How does a small protein cover a surface where oily side chains lie among amides and charges? The oily groups benefit from burial, but polar groups stripped of water need new partners. This site on bacterial serine O-acetyltransferase poses that problem across a helix and several loops.

The target sequence is: MDKSVLFAHHGRGCTIVASKICENVVIFQNVSIGANLKYNKINAEWENVGNPIIARNVIIADGAKILGPIIIGENSVIGAGSIITKNIPANSVAYGVNQFKPKDENYDFIFNSNMINPQEIIEVNKKLVAKFNERNKTI

The starting design, a helical minibinder of 89 residues, is: SLSPYAVTEEDENLSEDQLAYKAYFILDAMVDNIEKDKKAVKELKKDYKKALKILAKKSSSEEFLQRLAMIFSVLPKEDTKKVFKVLEQ

The two are predicted to dock like this:
């Protein structure tokens, strides 16, 4: 957990088990962050398949639940009482059960403050995955 | 048993979100090993590539790019630059 993480109201009612919480994250009271256990029928065991990752500058409002092997994108606001078990894109407001929308009309889900522009991510990773069209060749 | 970073055929059953989550941990492990163990970095790059191939197969272009951006949004800027150098080799 980054040392810049702030717990509003001294973390009252919180249970926080995350894989990573990045800088400038704010966590309000009664927030739960933790596993979403899966039952493995082959092994007859409950498995922790991963705890959430919270990117930088995320605000997690009162009573929100963030569960399982998911990533909460940077600059997002996780609305009060929401239940999140799926990834939330950057620059989003999450609410209800796994619902989200852009923070405002000028935001894009892809923005990342770590990068000069998103095109660099695309170019680097496209080279690694091999050209998609080449996967369809029959020889 | 297997490394927690190993990507196998069973990972084809993971959701797109779970694949992105696993891909992040592969990159995080790559950062930890960049200056310590070049052999580990090579193996992690192979596993990252496998995860991306599965994710790309299950996703539209827009969904794939969104998840890539999420993965890299968690890395510090200095670590992202190091990872890009490894991935471009």
């Amino acid at each position: 957990m980054d040392k810049s993480v702030l717990f509003a109201h001294h973390g009252r009612g919180c249970t926080i088990v995350a894989s990573k919480i990045c800088e400038n994250v704010v966590i309000f009271q009664n927030v739960s962050i933790g596993a979403n256990l899966k039952y493995n029928k082959i092994n007859a065991e409950w498995e922790n398949v991963g705890n959430p990752i919270i990117a930088r500058n995320v605000i997690i409002a009162d009573g929100a639940k963030i569960l399982g092997p998911i990533i909460i994108g940077e600059n997002s606001v996780i609305g009060a009482g929401s239940i999140i078990t799926k990834n939330i894109p950057a620059n989003s407001v999450a609410y209800g059960v796994n619902q989200f929308k852009p923070k405002d009309e000028n935001y894009d889900f892809i923005f990342n403050s770590n990068m000069i522009n998103p095109q660099e991510i695309i170019e680097v990773n496209k080279k690694l995955v091999a050209k998609f069209n080449e996967r369809n060749k029959t020889i | 048993s297997l490394s927690p970073y190993a990507v196998t055929e069973e990972d084809e059953n993971l959701s797109e979100d779970q694949l992105a989550y696993k891909a992040y941990f592969i990159l995080d492990a790559m950062v930890d090993n960049i200056e310590k163990d070049k052999k580990a970095v090579k193996e992690l790059k192979k596993d990252y590539k496998k995860a991306l191939k599965i994710l790309a197969k299950k996703s539209s272009s827009e969904e794939f790019l969104q998840r890539l951006a999420m993965i890299f949004s968690v890395l510090p800027k200095e670590d992202t630059k190091k990872v890009f150098k490894v991935l471009e080799q």

Nothing here is measured: all structures and effects on binding are predictions. Each variant is built on the baseline, the best design so far, and compared with it.

## Variant 1: three helices

What does Tyr24Trp/Gln66Ile/Leu87Tyr do, with replacements in binder helices 2, 4 and 5?

Result: The variant ranks lower. In the baseline, Tyr24 hydrogen-bonds to target Lys20 and touches Ile53, Gln66 rests on target Pro89, and Leu87 meets target Val124 and Leu128. The variant cannot be placed reliably on the target, and no single replacement can be blamed.

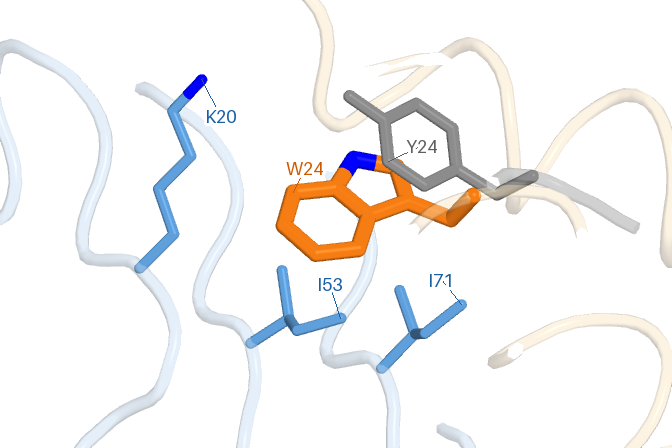
Tyr24Trp, with the old side chain gray, the new one orange, and target Lys20, Ile53 and Ile71 blue. Here and below, any dashes link polar atoms that lie close in one sampled model; the description keeps to bonds found in a majority of the models.

## Variant 2: helix 5

How does the binder's fifth helix take Lys77His/Leu87Ser/Glu88Trp?

Result: The combination is computed to be unfavorable. Beforehand, Lys77 touches target Asn114, while Leu87 and Glu88 both lie against target Val124. Serine may cover that nonpolar patch poorly, but the new arrangement is uncertain and the three effects cannot be separated.

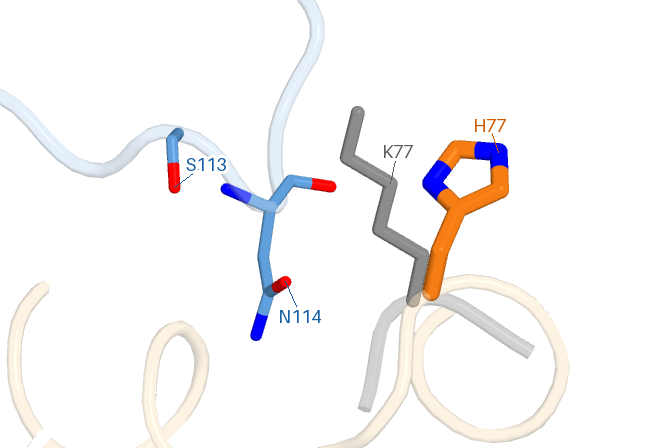
Lys77His, overlaid on the baseline pose, near target Ser113 and Asn114.

## Variant 3: a ring and two lysines

What follows from Tyr48Trp/Lys53Val/Lys77Asn, which enlarges a ring and removes two positive charges?

Result: Predicted affinity falls. Tyr48, in helix 3, hydrogen-bonds to target Asn125 and leans on Leu128. Lys53 only grazes the target helix, and Lys77 meets target Asn114. Losing the tyrosine hydroxyl is one possible cost, though no dependable structure emerges to support that.

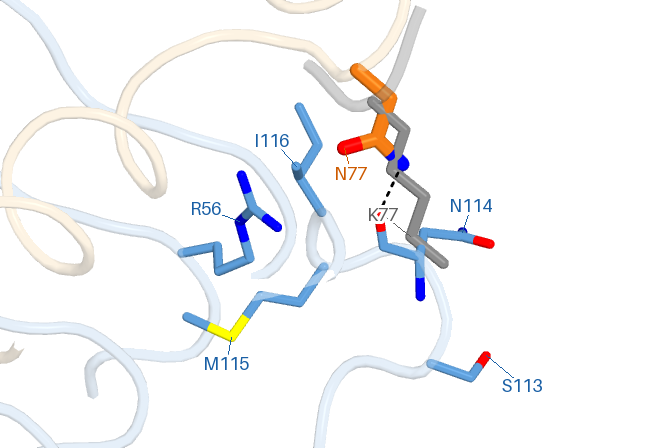
Lys77Asn with target Arg56 and Ser113 through Ile116.

## Variant 4: position 68

Does Leu68Val, a shortening by one carbon in helix 4, help or hurt?

Result: It ranks higher and becomes the baseline. Leucine touches target Ile121 and Asn125, whereas valine keeps only Asn125. The smaller side chain may let the helices settle together more comfortably, but the contacts alone do not explain the gain.

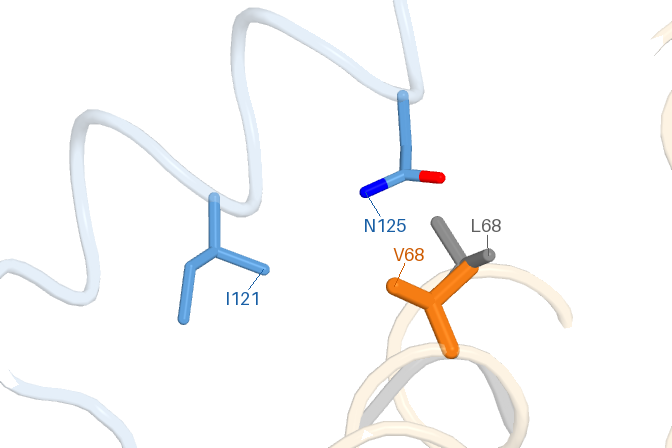
Leu68Val beside target Ile121 and Asn125.

## Variant 5: position 69

What about lengthening the next residue with Ala69Met?

Result: The calculation strongly disfavors it. Alanine's methyl group sits against target Ile110, and with methionine no convincing complex is found. The likely reading is that this spot has little room, even for a flexible nonpolar chain.

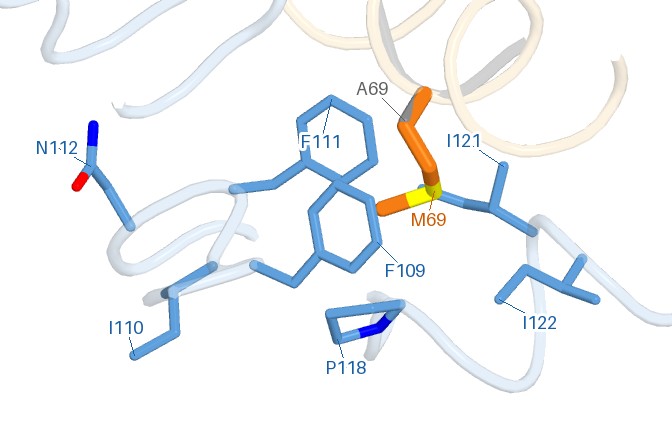
Ala69Met among target residues including Phe109, Ile110, Asn112 and Ile121.

## Variant 6: position 72

One turn along, Phe72Leu trades an aromatic side chain for an aliphatic one. Does that matter?

Result: The modelled interaction gets weaker. Phe72 lies against target Ile121, while the leucine variant has no well-defined placement. Both residues are hydrophobic, so the ring's reach or flat shape probably counts.

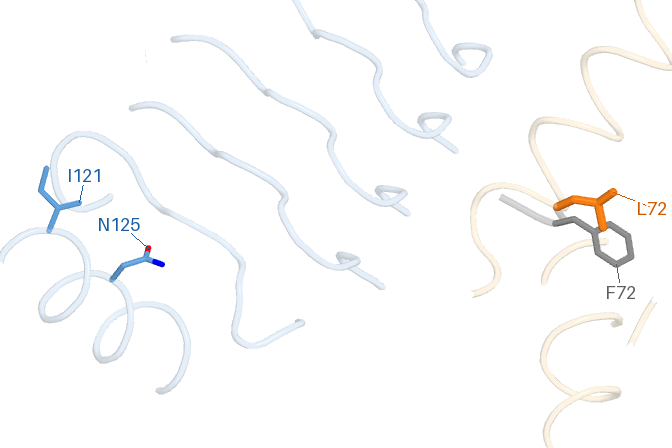
Phe72Leu with target Ile121 and Asn125.

## Variant 7: position 49

What happens when Lys49Trp puts a large ring on helix 3?

Result: Predicted affinity falls sharply. Lys49 contacts target Leu128, a reminder that lysine has a hydrocarbon stem beneath its charge. The variant's binding geometry is unresolved, but a rigid indole may not fit where that slender stem does.

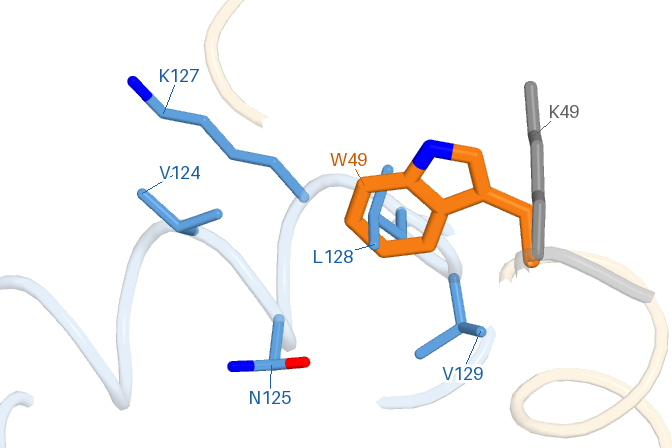
Lys49Trp, superimposed on the baseline pose, near target Val124, Lys127 and Leu128.

## Variant 8: position 73

How does an amide compare with a hydroxyl in Ser73Asn, late in helix 4?

Result: The rank is essentially unchanged, and serine stays. Both residues touch target Glu74 and hydrogen-bond through their backbone to target Arg56. Asparagine adds contact with target Asn112 and a backbone hydrogen bond to Asn114, so extra contacts need not bring a predicted benefit.

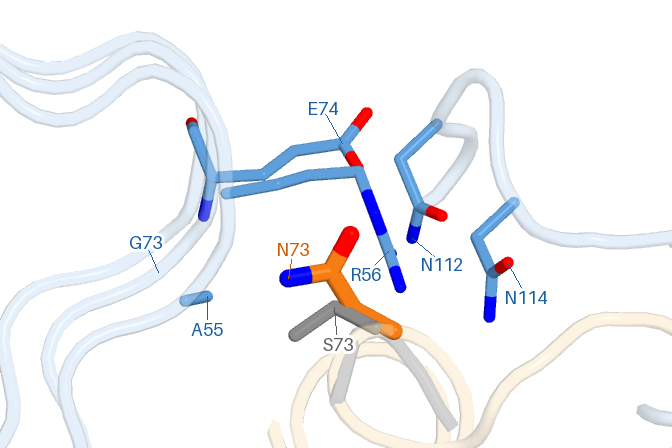
Ser73Asn with target Arg56, Glu74, Asn112 and Asn114.

## Variant 9: position 52

What is the effect of a small polar residue in helix 3, through Leu52Ser?

Result: This variant ranks lower. Leu52 spans target Asn125, Leu128 and Val129. Serine is probably too short and polar to cover that largely oily surface, although the model cannot say with confidence where this binder sits.

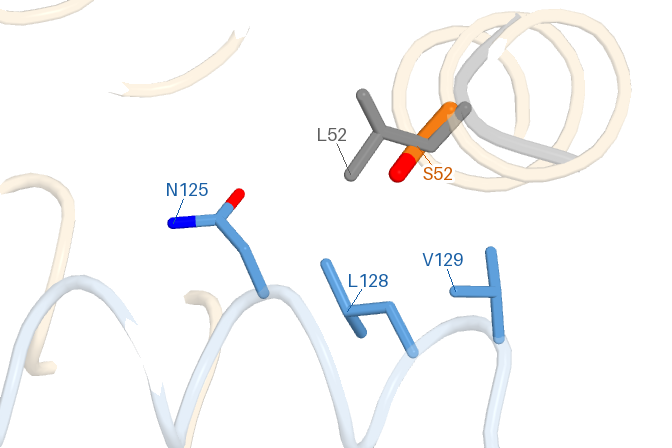
Leu52Ser, laid over the baseline pose, with target Asn125, Leu128 and Val129.

## Variant 10: position 61

Ser61Glu brings a negative charge to the start of helix 4. Which way does the prediction move?

Result: The modelled interaction gets stronger, and Glu61 is carried forward. Serine touches target Phe132; glutamate keeps that contact and forms a salt bridge with target Lys126. The charge pairing plausibly accounts for the gain, which comes even as binder Leu52 loses touch with target Leu128.

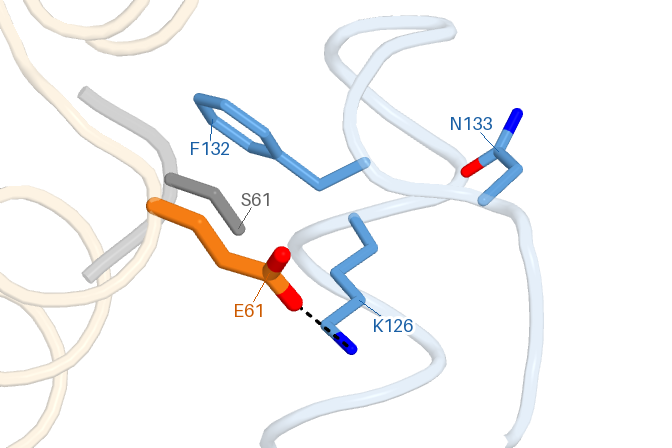
Ser61Glu near target Lys126, Phe132 and Asn133.

## Variant 11: position 75

How does Leu75Thr fare in the loop after helix 4?

Result: It is computed to be unfavorable. The backbone of Leu75 hydrogen-bonds to target Asn114, but threonine holds no lasting contact. Elsewhere, binder Val74 gains target Ala55 and binder Leu52 loses target Val129. Threonine branches close to the backbone and may reshape the loop, shifting the binder.

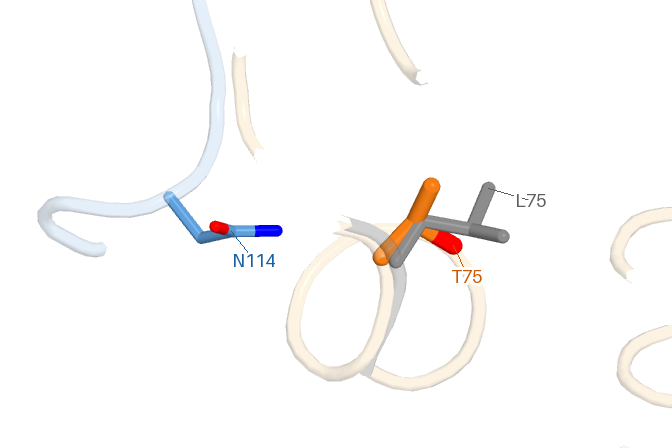
Leu75Thr beside target Asn114.

## Variant 12: helices 2 and 4

What comes of Tyr21Met/Phe64Met/Ala69Leu, which installs three nonpolar chains?

Result: The variant ranks far lower and has no trustworthy pose. In the baseline, Tyr21 hydrogen-bonds to target Ser19 and the Asn51 backbone while nestling against Ile53, Pro69 and Ile70. Phe64 covers target Asn125, Val129 and Phe132. Losing either ring could be costly, as could crowding target Ile110 with Leu69.

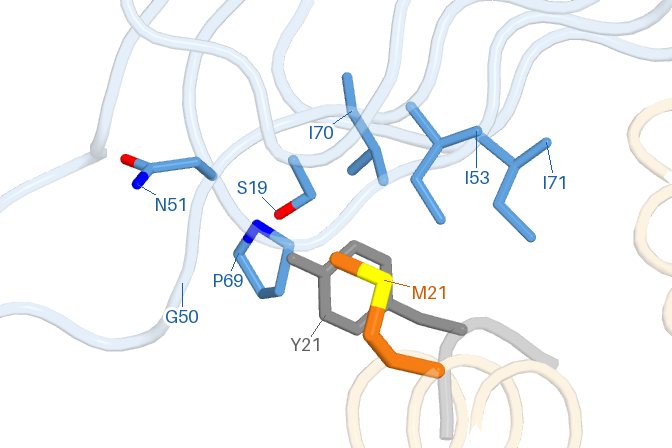
Tyr21Met with target Ser19, Asn51, Ile53, Pro69 and Ile70.

## Variant 13: two larger, one smaller

Suppose the replacements are instead Tyr21Trp/Val68Ser/Val74Leu. What then?

Result: The set is heavily disfavored by the calculation. Tryptophan lacks the hydroxyl of Tyr21, serine changes the group facing target Asn125, and leucine adds bulk where Val74 meets target Lys20 and Ile53. With the new contacts undetermined, any of these may contribute.

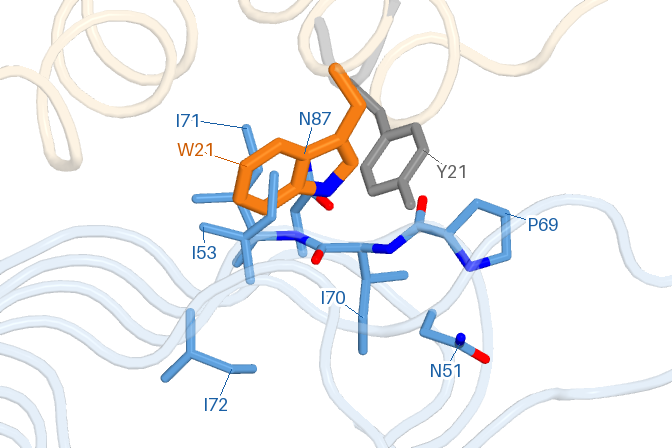
Tyr21Trp, mapped onto the baseline pose, near target Asn51, Ile53, Pro69 and Ile71.

## Variant 14: position 64

What does Phe64Lys achieve by exchanging a ring for a charge in helix 4?

Result: The modelled interaction gets much weaker. Phenylalanine lies across target Asn125, Val129 and Phe132, and the lysine variant finds no clear docking position. It presumably gives up nonpolar contact while bringing a charge to a patch with no acidic partner.

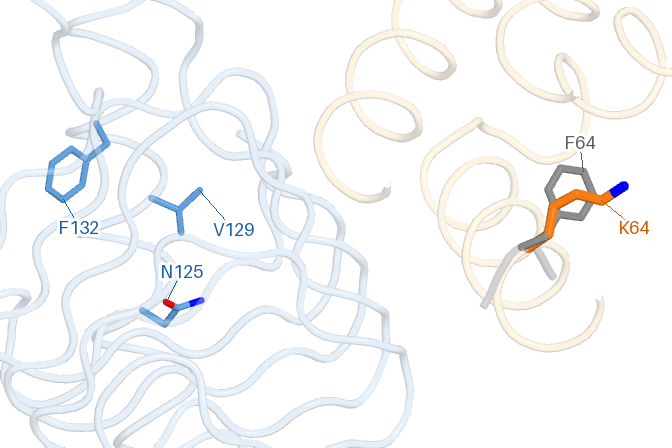
Phe64Lys with target Asn125, Val129 and Phe132.

## Variant 15: helix 4 and its loops

Where does Ser59Leu/Arg67Asn/Pro76Ser land, altering helix 4 and both flanking loops?

Result: Predicted affinity rises, and all three replacements join the baseline. These positions only brush the target, before and after: 59 near Phe132, 67 near Asn87, and 76 first near Lys20, then Asn114. Binder Asp17 gains a backbone hydrogen bond to target Asn87. The benefit may be indirect, and it cannot be assigned to one replacement.

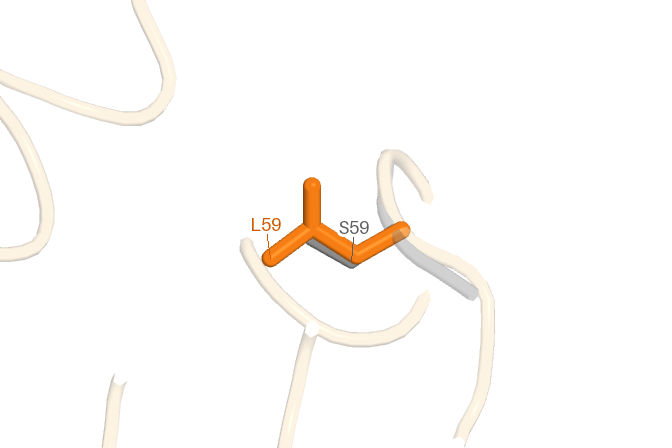
Ser59Leu, with no target residue close enough to be drawn.

## Variant 16: position 53

What does Lys53Val, seen earlier in combination, do alone?

Result: The calculation is about neutral, so lysine remains. In this baseline Lys53 contacts target Val129, whereas valine only skims Leu128 and Val129. Binder Tyr21 and Phe64 also lose packing against target Asn51 and Asn125, respectively, without evident cost. This hints that variant 3 suffered from its other replacements, although the baseline has since changed.

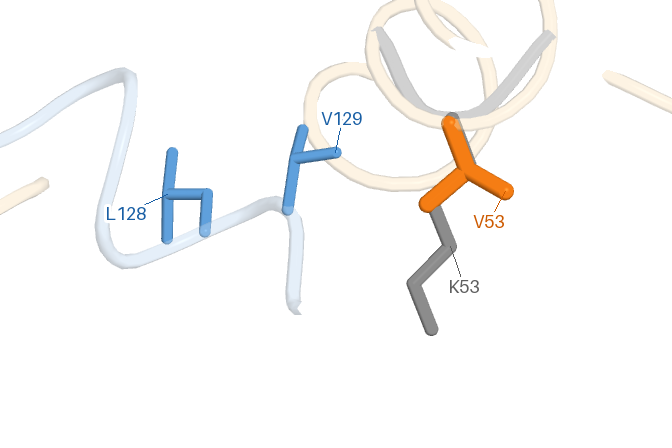
Lys53Val beside target Leu128 and Val129.

## Variant 17: position 56

One turn further along helix 3, how is Ala56Gln received?

Result: Predicted affinity falls steeply. Alanine fits against target Val129 and Phe132, while glutamine makes no persistent contact. Binder Glu61 loses target Phe132, Tyr21 its packing against target Asn51, and Tyr24 its hydrogen bond to target Lys20. Such scattered losses suggest that the longer polar chain pushes the binder out of position.

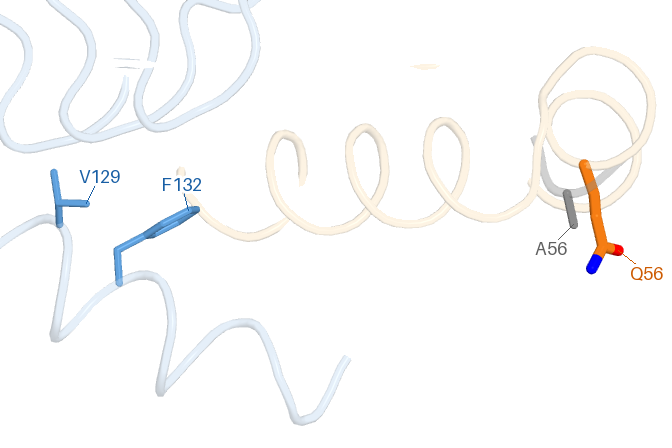
Ala56Gln with target Val129 and Phe132.

## What the predictions favor

The best design is variant 15, which carries Ser59Leu/Ser61Glu/Arg67Asn/Leu68Val/Pro76Ser and ranks far higher than the start.

Its sequence is: SLSPYAVTEEDENLSEDQLAYKAYFILDAMVDNIEKDKKAVKELKKDYKKALKILAKKLSEEEFLQNVAMIFSVLSKEDTKKVFKVLEQ

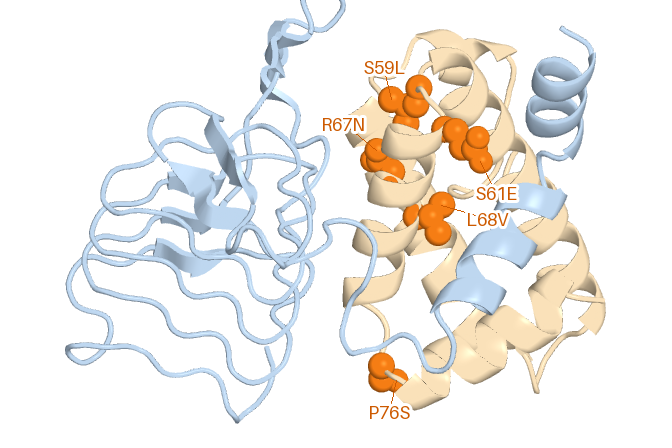
The final complex, with the target pale blue, the binder pale orange, and side chains that differ from the start as orange spheres.

So what does this target want? Along its helix, the predictions favor nonpolar cover from binder Leu52, Phe64 and Phe72, with glutamate at 61 to pair with target Lys126. Close approaches suit compact side chains: alanine at binder positions 56 and 69, and valine over leucine at 68.

Against the target's loops, the modelled interface uses binder Tyr21 and Tyr24 for both ring contact and hydrogen bonding, though neither is varied alone. Leucine is favored over threonine at binder position 75, where the backbone bonds to target Asn114, while positions 53 and 73 tolerate the single replacements tried.

The predictions weigh most heavily against long side chains at binder positions 56 and 69, tryptophan at 49, and lysine in place of the ring at 64.